Fitting a nanobody to a HigA2-like protein

An arginine stands out on one helix of our target, the HigA2-like helix-turn-helix domain-containing protein from Enterobacterales. It offers a binder both a charged tip to pair with and a long stem to pack against.

The target sequence: MTIQIQTFDSVWDAIGDTVEQAENMKIRAQLMRVLTDFIVRKELSQAEAARTLGITQPRVSELVHGKIHLFSIDKLISMMATAGIHIANIEVTEGVVA

The starting nanobody: QVQLVESGGALVQPGGSLRLSCAASGFILGAIAMRWYRQAPGKEREWVAGIYAFDAGTSYEDSVEGRFTISRDDARNTVYLQMNSLKPEDTAVYYCTKLDWGAPSGELKTYWGQGTQVTVSS

The predicted pose of the binder on its target:
Amino acid sequence: MTIQIQTFDSVWDAIGDTVEQAENMKIRAQLMRVLTDFIVRKELSQAEAARTLGITQPRVSELVHGKIHLFSIDKLISMMATAGIHIANIEVTEGVVA
Amino acid sequence: QVQLVESGGALVQPGGSLRLSCAASGFILGAIAMRWYRQAPGKEREWVAGIYAFDAGTSYEDSVEGRFTISRDDARNTVYLQMNSLKPEDTAVYYCTKLDWGAPSGELKTYWGQGTQVTVSS
């Protein structure tokens, strides 16, 4: 799976504390993508998605329309678990590659 | 209510490049996904590329990965498909689509543009 990075890198480079916020937002975006992809693959209506994820329909709308600031990583993981979606592997990198 | 207008289709030689544009007319706050499909003569429509509304996450059909790039400009309500290293088998009508829930039922619906013709031949 390839993620295309938008042109906001200069903003993140200019703000020291945003390195942590950028990583957190990146993870949230990935989890929201997993849930949105699930909804699309299963062809769920808005009401079906709400029941499946254990949230309200307005919250489902916020999810699929990218209201990332309204979701925490913890909440997204809980929604995944409710839908039976399990993280099989977490890959990380460390440091700069020459 | 939602209208999608593709443009940029042309006749090009093998190995050439084209950029397709998809302008949304009317009001669009966002979509679950924007996608490109294509249909060659005598064949079924096939998915080509997709991009979700809220991140740069992209996905591609295997035969175009590495050659085509989908992107979006939310400020201009426009989605693009950059097509490089074009081959005769890429000849098709290319359709821009929007995936979202339709009122009032909340069922997933795909909204289609009219298409733009891409022809790759010498």

Numbering runs sequentially along each chain, without an antibody scheme. Every structure here is computed, and every verdict on binding comes from a prediction of the interface rather than a measurement.

That arginine is Arg33, and Tyr52 and Phe54 of the nanobody's CDR2 loop both rest against it. From CDR1 and CDR3, Ile32, Leu99 and Trp101 between them reach three target valines: Val40, Val60 and Val64. Each mutant is built on the best design so far and compared with it, and all mutations are in the nanobody.

Mutant 1. Changing Tyr52 to Phe in CDR2 makes the design rank worse. The ring still lies against the target's Arg33, Thr36 and Asp37, but without its hydroxyl it loses the hydrogen bond to Asp37, which probably explains the drop.

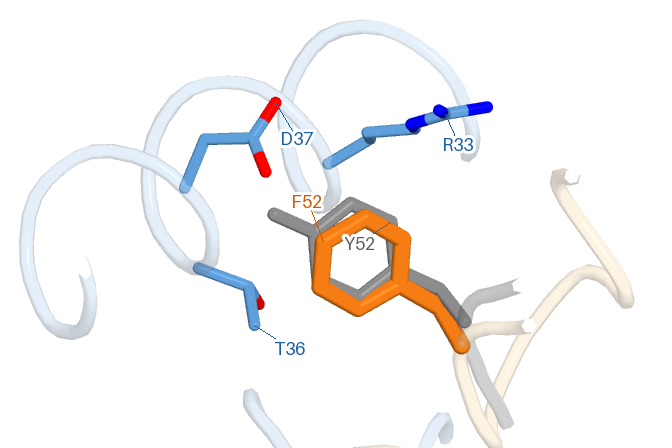
Tyr52 to Phe, with the old side chain in gray, the new one in orange and the target's Arg33, Thr36 and Asp37 in blue. Each close-up shows one of several predicted models, with close polar atoms joined by dashes; a bond that most other predictions lack is treated as absent in the text.

Mutant 2. With Ala33 to Ile in CDR1 and Trp101 to Phe in CDR3, computed binding goes down sharply. The nanobody's Ala33 has no consistent contact, while Trp101 touches the target's Ser45, Gln46, Val60 and Val64 and hydrogen-bonds to its Leu44 backbone. The mutant cannot be placed reliably, and this result alone cannot separate the two mutations.

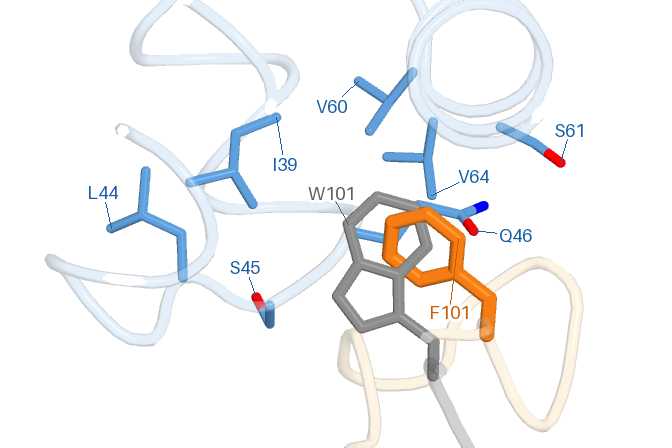
Trp101 to Phe among target residues including Leu44, Gln46, Val60 and Val64.

Mutant 3. Trp101 to Phe on its own ranks better and becomes the best design so far. Phenylalanine gives up the bond to the target's Leu44 but keeps the packing against Ser45, Gln46, Val60 and Val64. A smaller, wholly nonpolar ring may suit those valines better. This also points to Ala33 to Ile as the trouble in mutant 2.

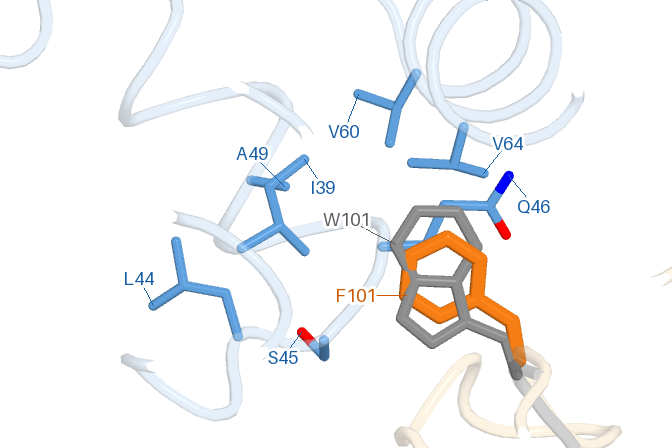
Trp101 to Phe, with target residues including Ile39, Leu44, Val60 and Val64.

Mutant 4. Phe101 to Arg makes the modelled interaction far weaker. No dependable pose emerges, but the likely cause is a flexible, charged side chain replacing a ring that lies against the target's Val60 and Val64.

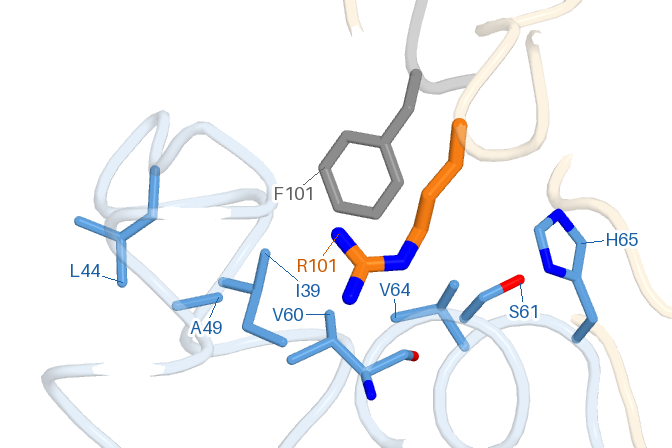
Phe101 to Arg, overlaid on the earlier pose near the target's Leu44, Val60 and Val64.

Mutant 5. Pairing Ser59 to Thr in CDR2 with Leu108 to Ile in CDR3 gives a design that ranks far worse. Ser59 has no stable contact, and Leu108 leans on the target's Glu43. Both replacements branch next to the backbone, which might strain the loops, but the mutant's placement is uncertain and either could be responsible.

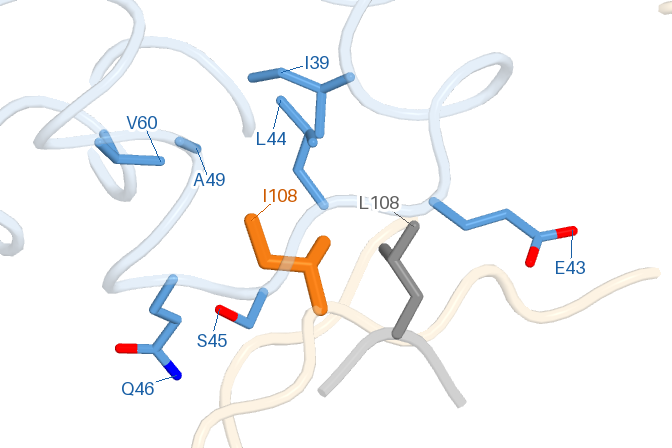
Leu108 to Ile, with target residues including Glu43, Leu44, Ser45 and Gln46.

Mutant 6. After Arg35 to Phe in CDR1, computed binding goes down steeply. Arg35 only grazes the target's Val40, whereas the mutant sits differently, with Phe35 brushing Thr36. The arginine may support the binding arrangement more than its light contact suggests.

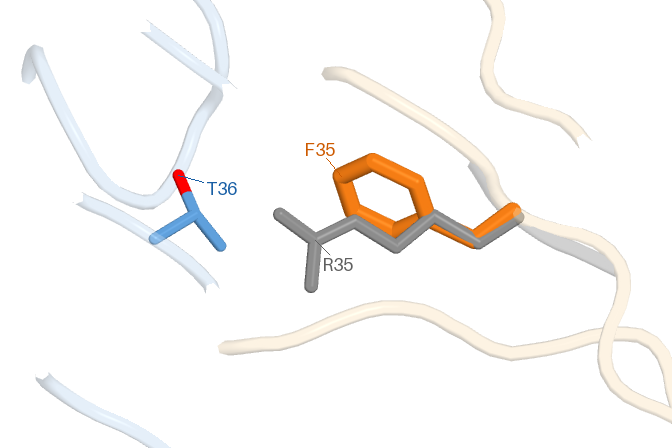
Arg35 to Phe near the target's Thr36, with the old binder overlaid on the new pose.

Mutant 7. Leu99 to Met in CDR3 ranks worse. Either side chain covers the target's Val40, but elsewhere the nanobody's Asp55 loses its packing and salt bridge with the target's Arg33. A change of shape in one loop seems to be felt in another.

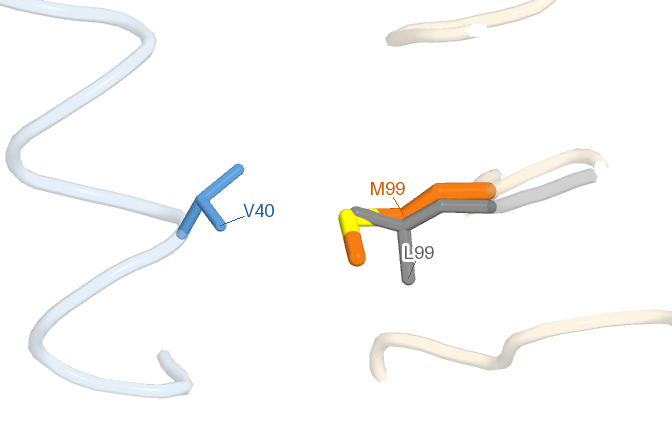
Leu99 to Met beside the target's Val40.

Mutant 8. With Ile32 to Leu and Arg35 to Thr, both in CDR1, the modelled interaction gets much weaker. Beforehand, Ile32 sits against the target's Val64 and Arg35 skims Val40. Afterwards there is no trustworthy pose. Losing the arginine would fit mutant 6, though the leucine may contribute.

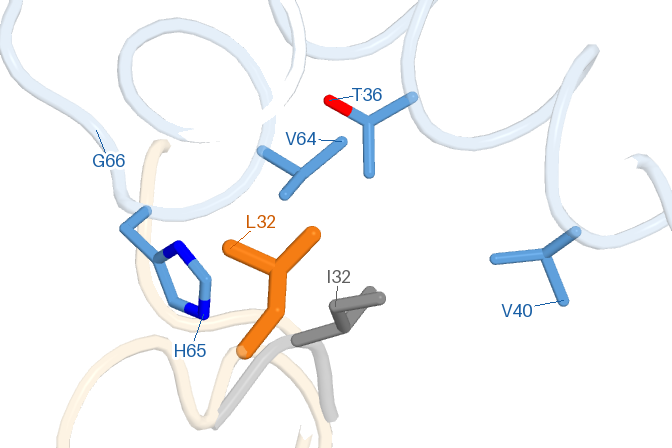
Ile32 to Leu, superimposed on the earlier pose near the target's Thr36, Val40 and Val64.

Mutant 9. Gly106 to Val in CDR3 sends computed binding far down. The glycine makes a backbone-to-backbone hydrogen bond with the target's Gln46, and the mutant finds no convincing placement. Glycine can adopt shapes and approach distances that valine cannot, which this bond may require.

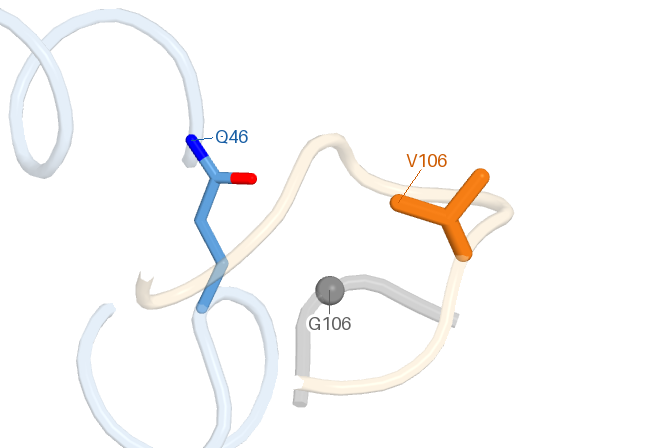
Gly106 to Val, overlaid on the earlier pose beside the target's Gln46.

Mutant 10. Ala31 to Leu in CDR1 and Ser59 to Tyr in CDR2 together rank far worse. Ala31 just reaches the target's Val64 and His65, and Ser59 has no regular partner. Added bulk could be the problem, but with the new pose unresolved, the contacts cannot say.

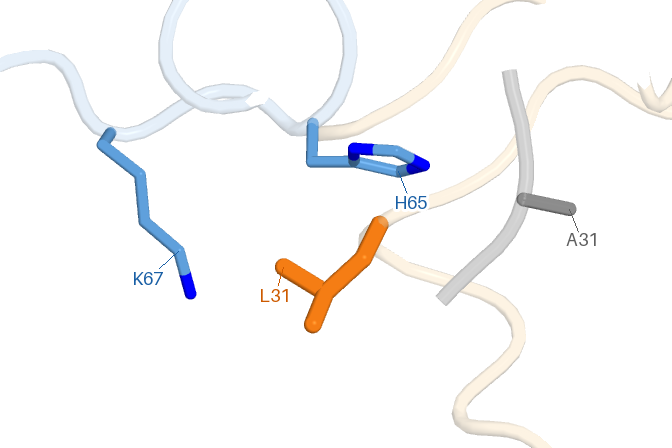
Ala31 to Leu, placed on the earlier pose near the target's His65 and Lys67.

Mutant 11. Gly57 to His in CDR2 leaves computed binding about the same. Histidine packs against the target's Arg33, which glycine hardly reaches. The extra contact brings no clear predicted gain, so Gly57 stays.

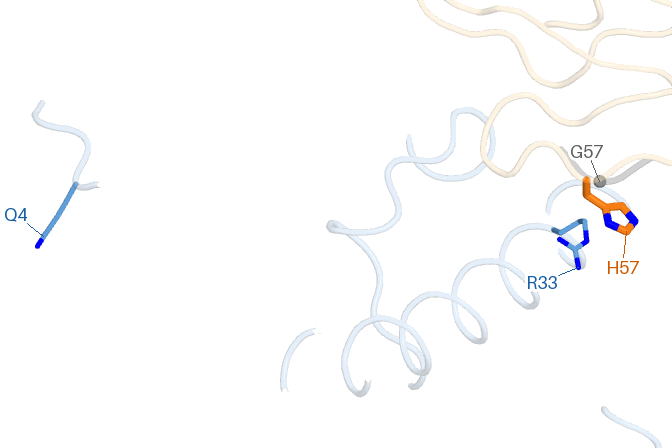
Gly57 to His with the target's Gln4 and Arg33.

Mutant 12. Combining Ile32 to Tyr in CDR1 with Tyr52 to Asn in CDR2 greatly weakens the modelled interaction. The original residues cover the target's Val64, Thr36 and Asp37, and the mutant has no reliable pose. Losing the tyrosine's bond to Asp37 plausibly hurts, as in mutant 1, and a ring at position 32 may crowd Val64.

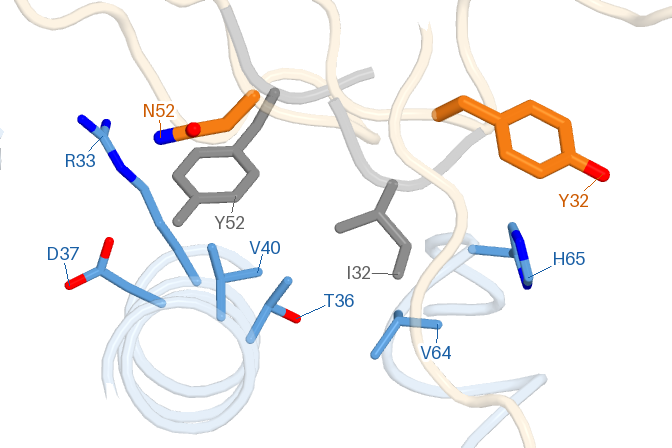
Tyr52 to Asn and Ile32 to Tyr, overlaid on the earlier pose near the target's Thr36, Asp37 and Val64.

Mutant 13. A design with Ile32 to Phe in CDR1 and Asp100 to Gly in CDR3 ranks far worse. It replaces the partner of the target's Val64 and removes the side chain that hydrogen-bonds to His65. Crowding, the lost bond or a floppier loop could each explain why the prediction settles on no clear pose.

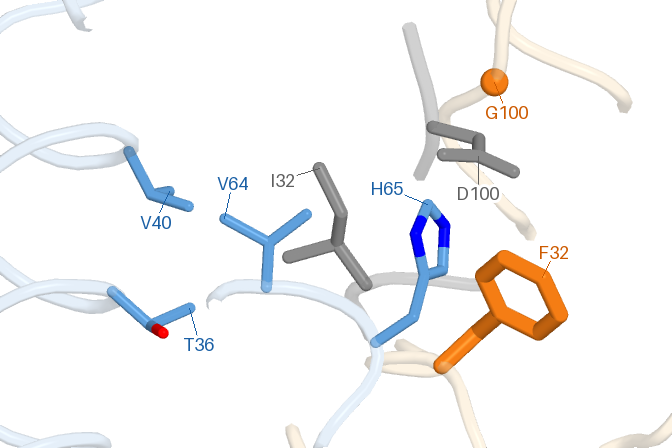
Ile32 to Phe and Asp100 to Gly, set on the earlier pose near the target's Val40, Val64 and His65.

Mutant 14. With Gly102 to Asp and Glu107 to Lys in CDR3, computed binding goes up, and both are carried forward. The contacts do not explain it: position 102 still has no steady partner, and position 107 still only brushes the target's Ser45. The rearranged charges may favor a useful loop shape.

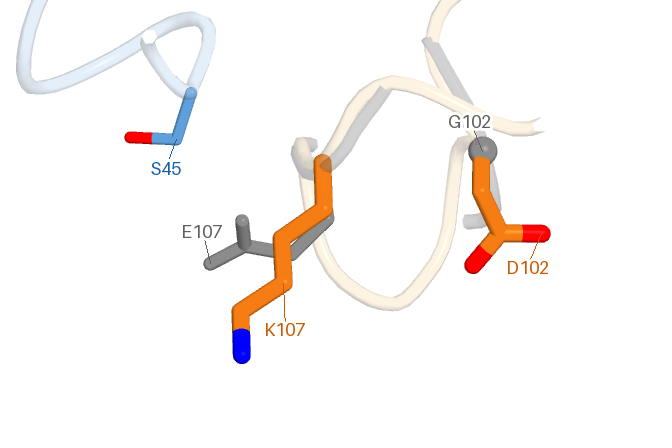
Glu107 to Lys and Gly102 to Asp, with the target's Ser45.

Mutant 15. Phe101 to Tyr makes the modelled interaction weaker. The pose changes, and packing against the target's Ser45, Gln46, Val60 and Val64 gives way to a hydrogen bond with Gln46. Tryptophan, arginine and tyrosine all carry polar groups and all trail phenylalanine, suggesting that this spot prefers a plain hydrocarbon ring.

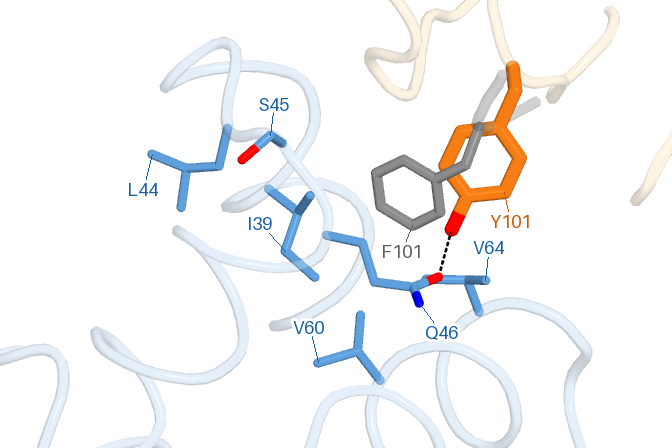
Phe101 to Tyr among target residues including Ser45, Gln46, Val60 and Val64.

Mutant 16. Arg35 to Lys in CDR1 plus Ala56 to Lys in CDR2 ranks worse. Position 35 loses its faint touch on the target's Val40, and position 56 loses a backbone hydrogen bond to Arg33. Neither lysine finds a lasting contact, and either loss could matter.

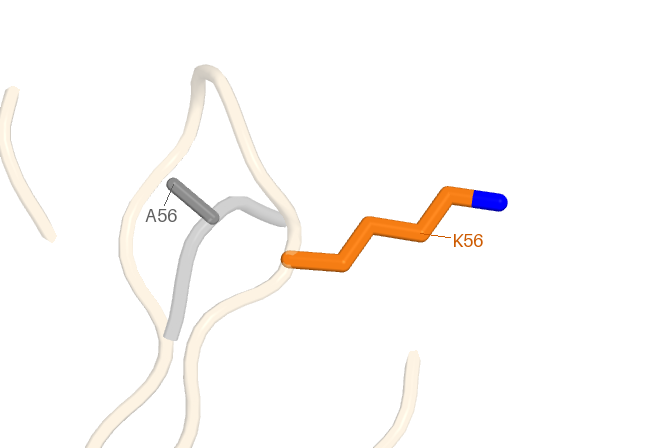
Ala56 to Lys, with the old binder overlaid on the new pose and no target residue close enough to draw.

Mutant 17. When Gly30 to Pro in CDR1 accompanies Leu99 to Ala in CDR3, computed binding goes down a long way. The Gly30 backbone hydrogen-bonds to the target's His65, and Leu99 covers Val40. The mutant's pose is uncertain, but proline may restrict the backbone and alanine may fall short of the valine.

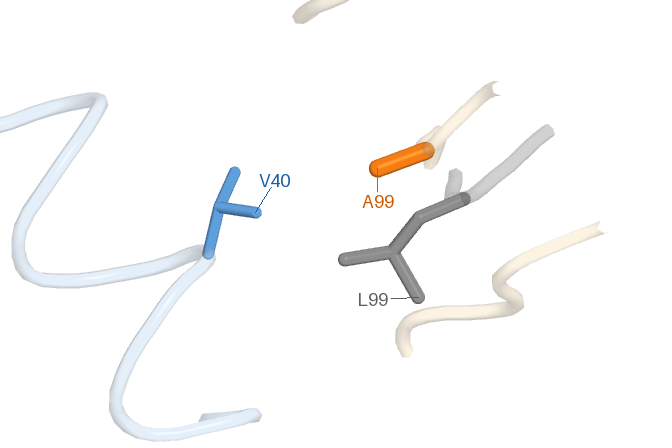
Leu99 to Ala beside the target's Val40.

Mutant 18. With Gly30 to Asn in CDR1 and Ala53 to Leu in CDR2, the modelled interaction gets stronger, and both are kept. Position 30 trades its backbone bond to the target's His65 for a light touch, while position 53 loses its slight contact with Val64. These thinner contacts do not account for the gain, and neither mutation can be credited alone.

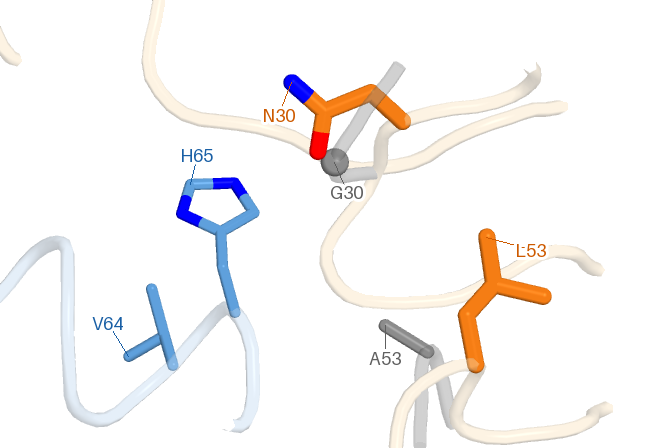
Gly30 to Asn and Ala53 to Leu, with the target's Val64 and His65.

Mutant 18 is the best design overall, carrying Gly30 to Asn, Ala53 to Leu, Trp101 to Phe, Gly102 to Asp and Glu107 to Lys. It ranks far better than the start, and its interface is predicted with moderate confidence.

The final sequence: QVQLVESGGALVQPGGSLRLSCAASGFILNAIAMRWYRQAPGKEREWVAGIYLFDAGTSYEDSVEGRFTISRDDARNTVYLQMNSLKPEDTAVYYCTKLDFDAPSGKLKTYWGQGTQVTVSS

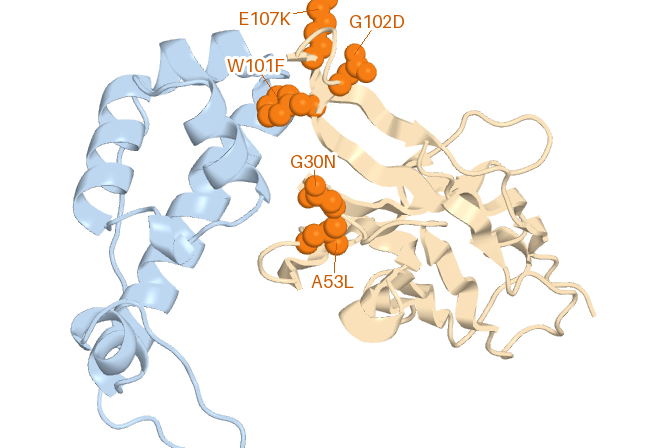
The final complex, with the target in pale blue, the nanobody in pale orange and side chains that differ from the start as orange spheres.

What the predictions favor against this target is nonpolar cover for its valines: the nanobody's Phe101 on Val60 and Val64, Ile32 on Val64, and Leu99 on Val40. Around that sit polar partners, with the Tyr52 hydroxyl bonding to the target's Asp37, the acidic Asp55 pairing with Arg33, and Asp100 bonding to His65. A glycine at 106 meets the target's Gln46 backbone, while the Phe54 ring rests on the target's Met32, Arg33 and Gly66, and Leu108 on its Glu43.

The predictions disfavor polar or charged groups at nanobody position 101, removing the hydroxyl at 52, methionine at 99 and branched bulk at 106 or, apparently, 33. Every mutant that replaces Arg35 also ranks worse, although only one tests that position alone. The pairs at 30 and 53 and at 102 and 107 are worth keeping as pairs, since each raises computed binding while making little direct contact with the target.